Client: The target is the small acid-soluble spore protein SspI from Cohnella: MKSTMSLREAIIYRVKDNSRDELREVIQDSVGNAEVLLPGLGVLFEMIWTHSPDEDRERMVKVLYEQIHKDDSAKSI

The starting nanobody is: QVQLQESGGGLVQAGGSLTLSCAVSGLTSDDYAMGWFRQAPGKEREFVAAIRLNRGRTYYTDSVKGRFTISRDNAKNTVFLQMNSLKPEDTAVYYCAALGPGLFRSVRRPENYPYWGQGTQVTVSS

Predicted complex (target, then binder):
Amino acid sequence: MKSTMSLREAIIYRVKDNSRDELREVIQDSVGNAEVLLPGLGVLFEMIWTHSPDEDRERMVKVLYEQIHKDDSAKSI
Amino acid sequence: QVQLQESGGGLVQAGGSLTLSCAVSGLTSDDYAMGWFRQAPGKEREFVAAIRLNRGRTYYTDSVKGRFTISRDNAKNTVFLQMNSLKPEDTAVYYCAALGPGLFRSVRRPENYPYWGQGTQVTVSS
Repeated sequence: MKSTMSLREAIIYRVKDNSRDELREVIQDSVGNAEVLLPGLGVLFEMIWTHSPDEDRERMVKVLYEQIHKDDSAKSI
Repeated sequence: QVQLQESGGGLVQAGGSLTLSCAVSGLTSDDYAMGWFRQAPGKEREFVAAIRLNRGRTYYTDSVKGRFTISRDNAKNTVFLQMNSLKPEDTAVYYCAALGPGLFRSVRRPENYPYWGQGTQVTVSS
């Protein structure tokens, strides 16, 4: 008997029947929201990453790198 | 406990306007979504519009885009649906609903909403 779902199971269950537009909306609603939601975003990102080709992964890493380092000149002191 | 009460329904001629109100009490945070759904006779309840209270993002079914506007008044704990250019096809009982915390649930699905008002009738005559 399963009385408790894992986080991965819970998030997948909530979104499994969503349309592409609904998936976009739930991601957008989670961004910049309460930090307790970050693990749920992590589940969705893990699915995207795992099933993305290398070129898409590299684009995602490039965006992340650029955001992390956008203020490097301001931190040189 | 979350409680919802709709008002503002009535009879209006096609092309007319109505504003529905939903008085909301019992919200424990600002991460709820408030939705409007409608049910015509013999049909299932369908999504009309929703608003996420914390960031104000709004959502509409395609058939009402450009005609209906969802909004809120935080000072009065009220959610509104401004309905313009009404058509006979808009005739239905309109329900206010609340979708609590626990994001990653689409605002468009009535089964995701645990809290519902009693409904207000809107009738659009041709």

Consultant: All structures and outcomes here are model predictions, and experiments might show otherwise.

Client: Numbering each chain sequentially, what does the binder mutation S106→M do? This CDR3 serine sits against the target's E22 and hydrogen-bonds to it.

Consultant: It is predicted to be strongly deleterious, and the mutant has no reliable binding pose. Methionine is longer and cannot donate that bond, so size or polarity could be responsible.

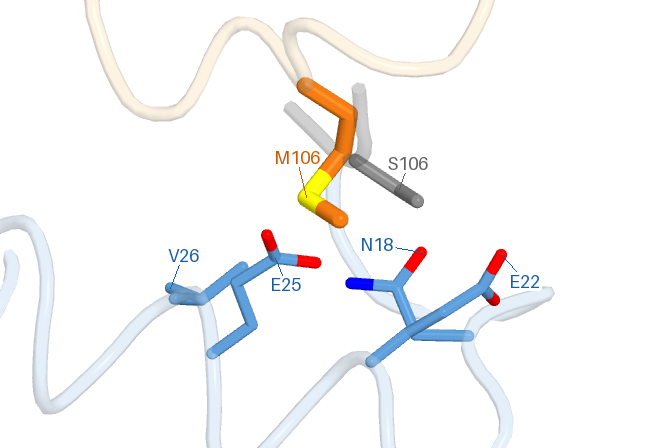
S106→M near target N18, E22, E25 and V26, with the old side chain gray, the new one orange and the target's residues blue. Dashes in these pictures mark polar contacts in a single prediction; only those that persist from model to model count as bonds in the text.

Client: What about G102→H with L103→M in CDR3? G102 grazes target R14, while L103 rests on N33 and L37 and hydrogen-bonds to R14 through its backbone.

Consultant: The pair comes out ahead in the prediction and becomes the reference. H102 lightly touches target L37, and M103 keeps the backbone bond while now lying against R14. The larger residues may fill the space better, though neither can be credited alone.

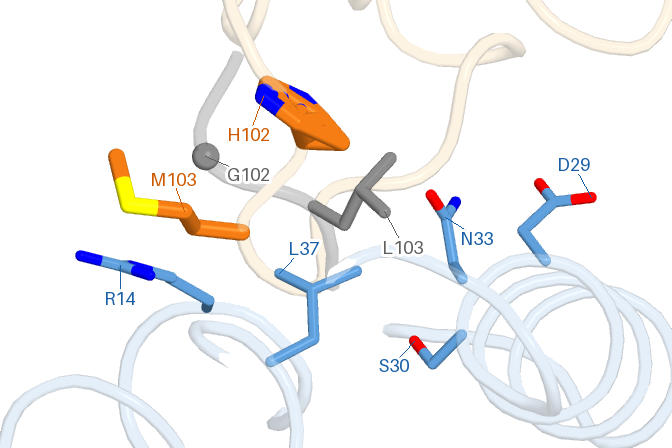
G102→H and L103→M beside target R14, D29, S30, N33 and L37.

Client: In CDR2, N54 hydrogen-bonds to target N33. How does N54→Q fare?

Consultant: It is predicted to be neutral, so N54 stays. The longer glutamine only brushes N33, suggesting that this bond contributes little.

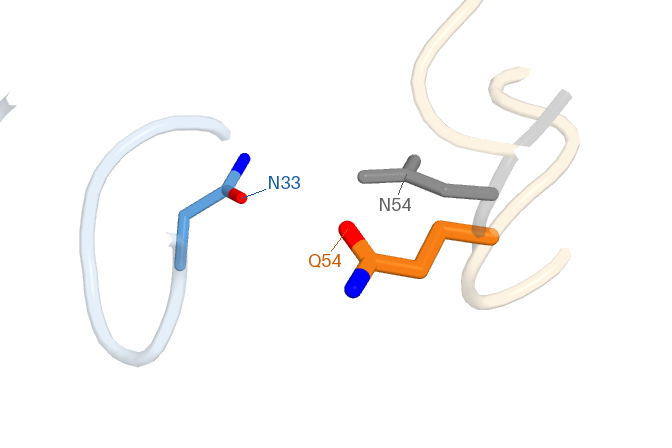
N54→Q next to target N33.

Client: And F104→L? This CDR3 ring nestles among target I11, V26, S30, L37, G40, L41 and L44.

Consultant: The modelled interface deteriorates sharply, leaving no trustworthy pose. Leucine is hydrophobic too, but probably lacks the bulk and flat shape to fill this largely nonpolar pocket between helices.

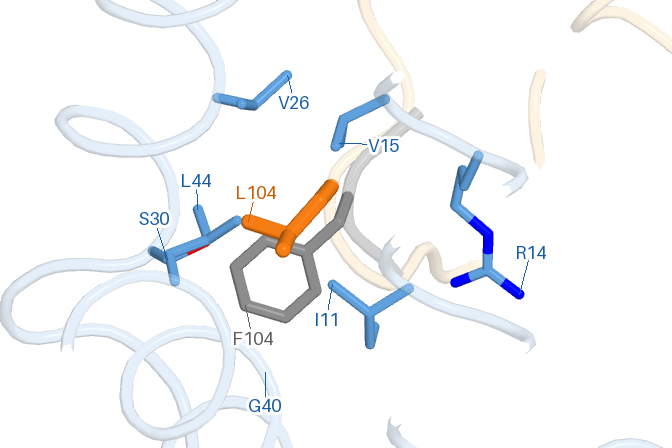
F104→L among target I11, R14, V15, V26, S30, G40 and L44.

Client: Suppose the serine bonded to target E22 shrinks, with S106→A.

Consultant: That is computed to be highly unfavorable, with no dependable placement of the binder. Alanine should fit wherever serine does, so the missing hydroxyl is the likely cause.

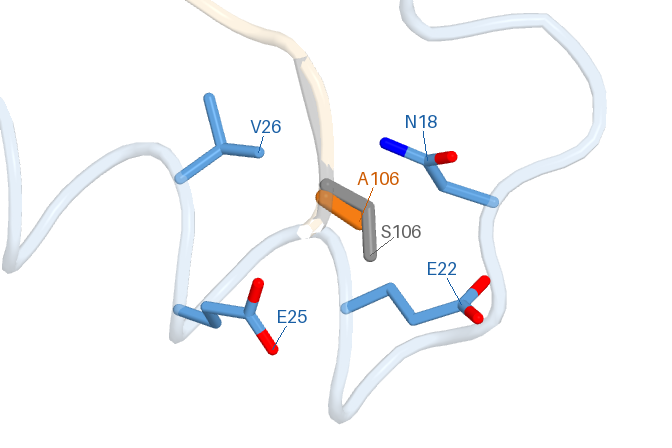
S106→A near target N18, E22, E25 and V26.

Client: Then S106→Y, which offers a different hydroxyl at that E22 contact?

Consultant: It underperforms badly in silico, and the binding pose is uncertain. Tyrosine carries its hydroxyl beyond a bulky ring, whereas the site seems to need one close to the backbone.

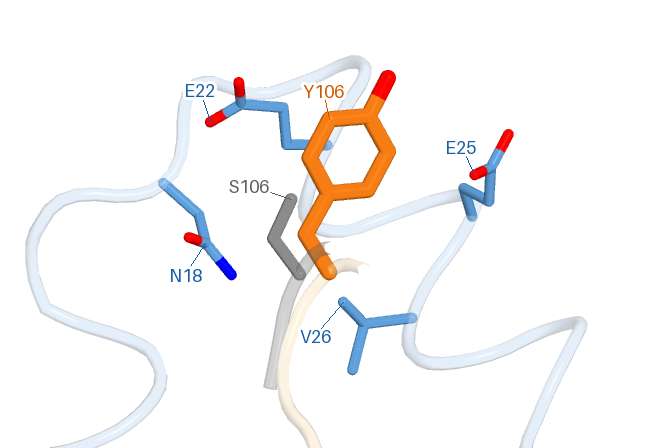
S106→Y with target N18, E22, E25 and V26.

Client: Take R57→I with R109→L. In CDR2, R57 bonds to target Q28's backbone and forms a salt bridge with D29. In CDR3, R109 bonds to D17's backbone and N18, and pairs with E22.

Consultant: This mutant falls far behind in the prediction and has no credible pose. Removing two positive charges from an acidic surface is a plausible cause, but their shares cannot be separated.

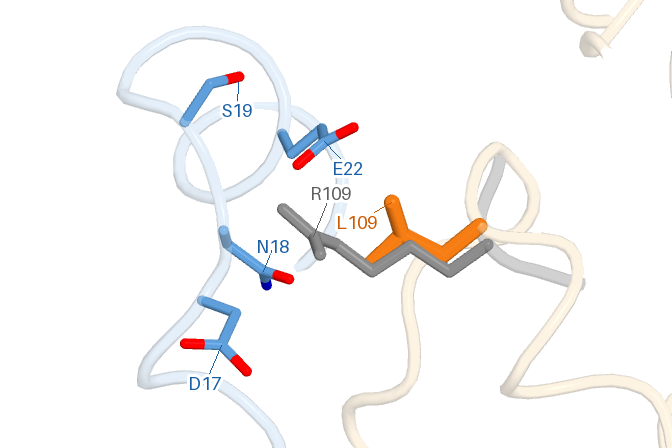
R109→L beside target D17, N18, S19 and E22.

Client: What does R57→P do alone to those links with target Q28 and D29?

Consultant: It is computed to be unfavorable. Proline scarcely reaches D29, and binder R55 takes up a salt bridge there. Binder S106 switches its bond from target E22 to E25, which the backbone of binder V107 also engages. These gains apparently fail to replace the arginine, and proline may also constrain the loop.

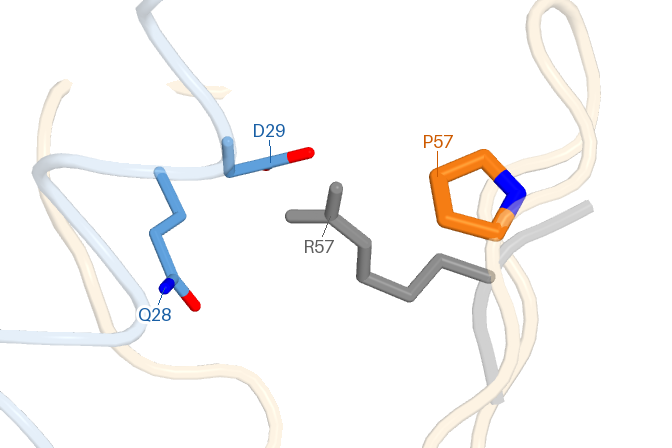
R57→P by target Q28 and D29.

Client: R108 in CDR3 lies along target E25 and forms a salt bridge with it. What of R108→L?

Consultant: The modelled interface deteriorates. Leucine rests on E22 but cannot pair with a carboxylate. Binder S106 again trades E22 for E25, and R57 loses its salt bridge to target D29, so R108 may help keep neighboring contacts aligned.

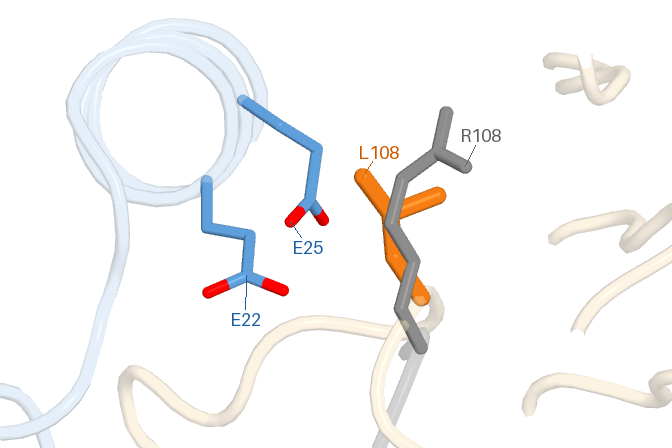
R108→L near target E22 and E25.

Client: How about F104→Q with S106→H, changing both the ring in the target's pocket and the serine on E22?

Consultant: The prediction puts it far behind, without a convincing pose. Glutamine brings a polar group to a greasy pocket, and histidine may crowd E22. Either could be enough.

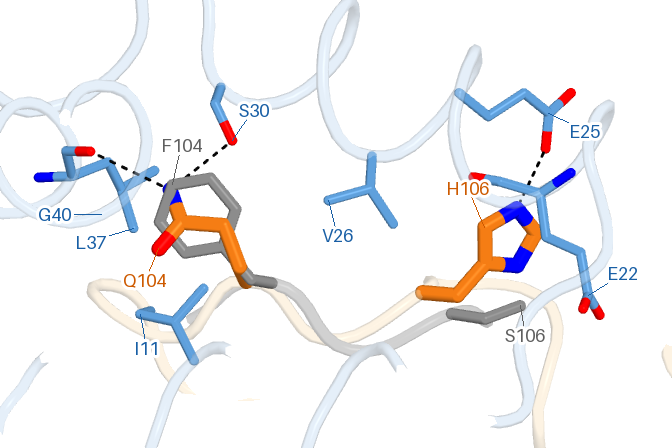
F104→Q and S106→H amid target I11, E22, E25, V26, S30, L37 and G40.

Client: And F104→D alone, replacing the ring that touches target I11, L37 and their neighbors?

Consultant: It is predicted to be severely deleterious, and no clear pose emerges. Aspartate would leave much of the pocket empty while burying a charge among nonpolar side chains.

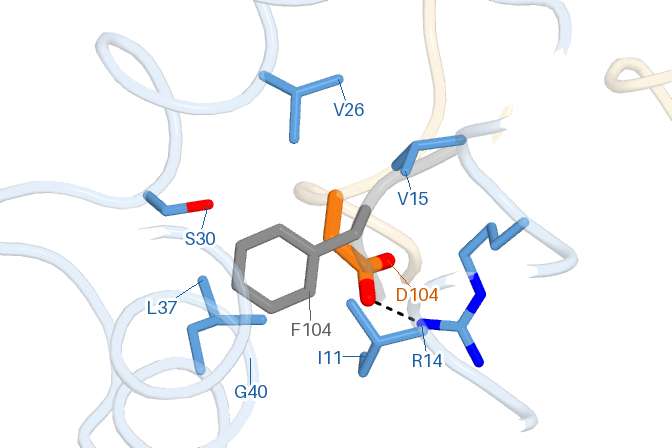
F104→D among target I11, R14, V15, V26, S30, L37 and G40.

Client: Consider R55→F with S106→F. R55, in CDR2, hydrogen-bonds to the backbone of target D29 and V31, and S106 to E22.

Consultant: The pair is computed to be very unfavorable, with no reliable pose. Neither ring can donate those bonds. Given the other S106 mutants, that change could suffice, so the importance of R55 remains open.

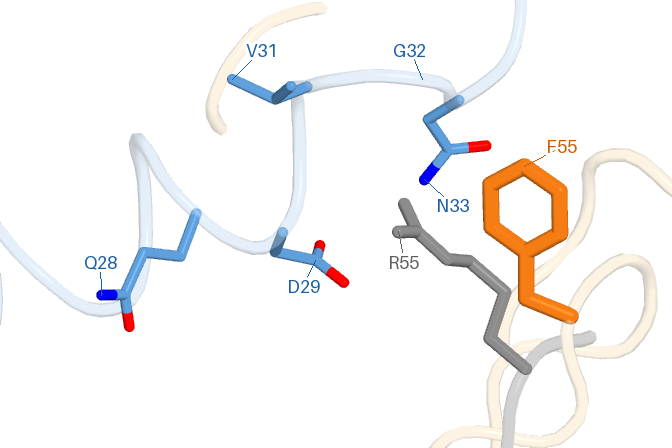
R55→F beside target Q28, D29, V31, G32 and N33.

Client: What about F104→I with R109→K? F104 fills the target's pocket, and R109 holds D17, N18 and E22.

Consultant: Despite conserving hydrophobicity and charge, it underperforms by a wide margin in silico and cannot be placed with confidence. Isoleucine may underfill the pocket, as leucine seems to, and lysine offers fewer hydrogen bonds than arginine. Their effects are not isolated.

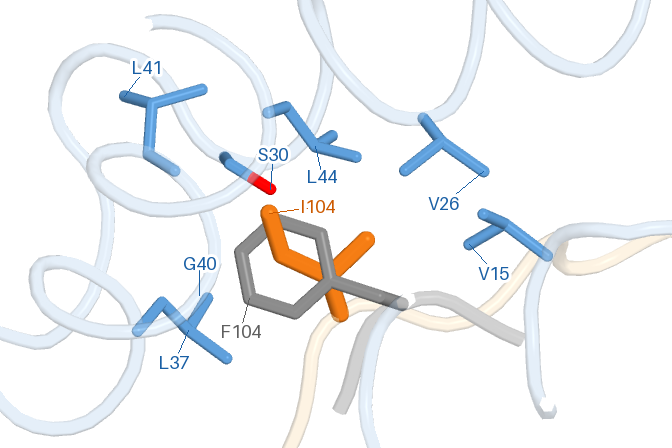
F104→I among target V15, V26, S30, L37, G40, L41 and L44.

Client: In CDR2, Y59 leans on target E25 and hydrogen-bonds to D29. What happens with Y59→S?

Consultant: The modelled interface improves, and this becomes the reference, retaining H102 and M103. Serine hydrogen-bonds to E25, binder R52 gains a salt bridge to that same glutamate, and R55 bonds to target Q28's backbone. Removing the ring probably gives polar groups better access to E25.

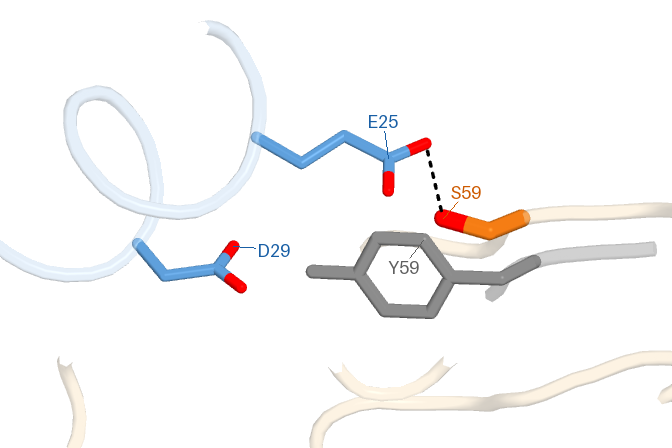
Y59→S near target E25 and D29.

Client: And R105→S? This CDR3 arginine presses against target R14, another positive charge.

Consultant: It is predicted to be beneficial and joins the reference. Serine makes only slight contact with R14 and V26, presumably relieving repulsion. Binder R57 now lies against target E25 and takes over the salt bridge from R52, while H102 gains a bond to target V26's backbone.

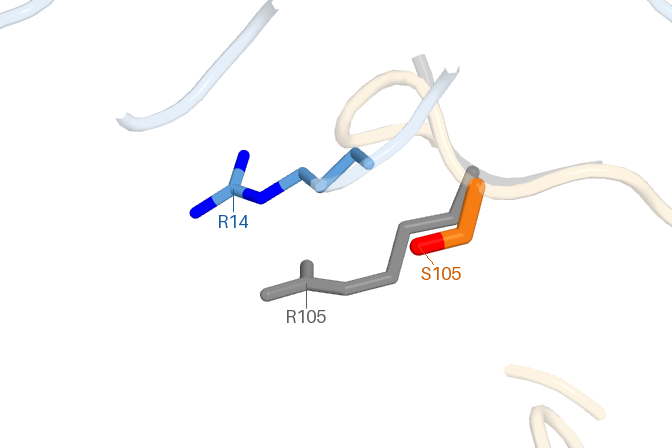
R105→S next to target R14.

Client: With that in place, what does S59→Y do, given the serine's bond to target E25?

Consultant: It comes out far behind in the prediction. Tyrosine regains its contact with E25 and bond to D29, but binder R57 loses its packing on both and its salt bridge to E25. The ring seems to compete with that arginine, so S59 stays.

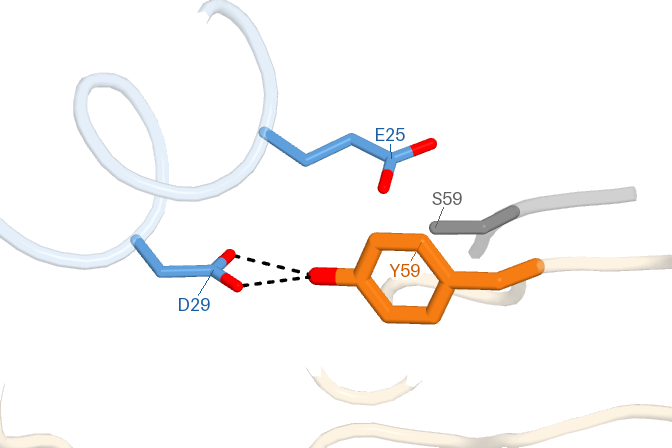
S59→Y by target E25 and D29.

Client: Which design is best overall?

Consultant: The one carrying Y59→S, G102→H, L103→M and R105→S. It far outperforms the start in silico, although its modelled interface is only moderately certain.

Its sequence is: QVQLQESGGGLVQAGGSLTLSCAVSGLTSDDYAMGWFRQAPGKEREFVAAIRLNRGRTSYTDSVKGRFTISRDNAKNTVFLQMNSLKPEDTAVYYCAALGPHMFSSVRRPENYPYWGQGTQVTVSS

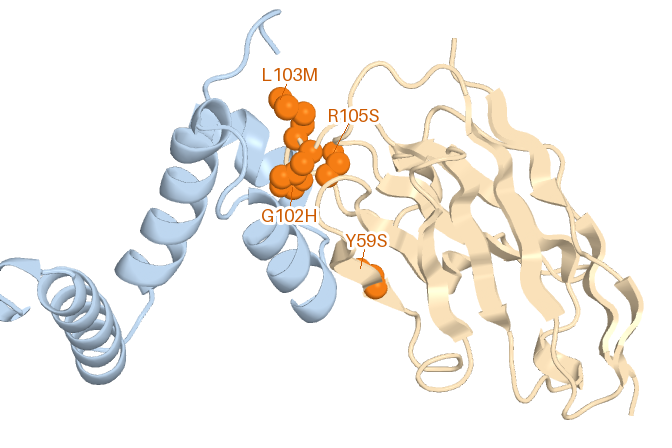
The final complex, with the target pale blue, the binder pale orange and side chains that differ from the start as orange spheres.

Client: So what does this target want from a binder?

Consultant: The predictions favor phenylalanine at binder position 104, filling the pocket around target I11, V26, L37, L41 and L44, and serine at 106, placing a small hydroxyl on E22. Every mutant altering either loses its pose.

They also favor arginines along the acidic surface: binder R57 on E25 and D29, and R108 on E25. R52 on D29 and R109 on D17 and E22 fit that pattern, though neither is tested alone. Serine at 59 appears to leave those CDR2 arginines room, and H102 with M103 is favored as a pair, contacting target V26, D29, S30 and R14.

They argue against a smaller or polar residue at 104, bulk or a missing hydroxyl at 106, nonpolar replacements at 57 and 108, tyrosine at 59, and a positive charge at 105 facing the target's R14.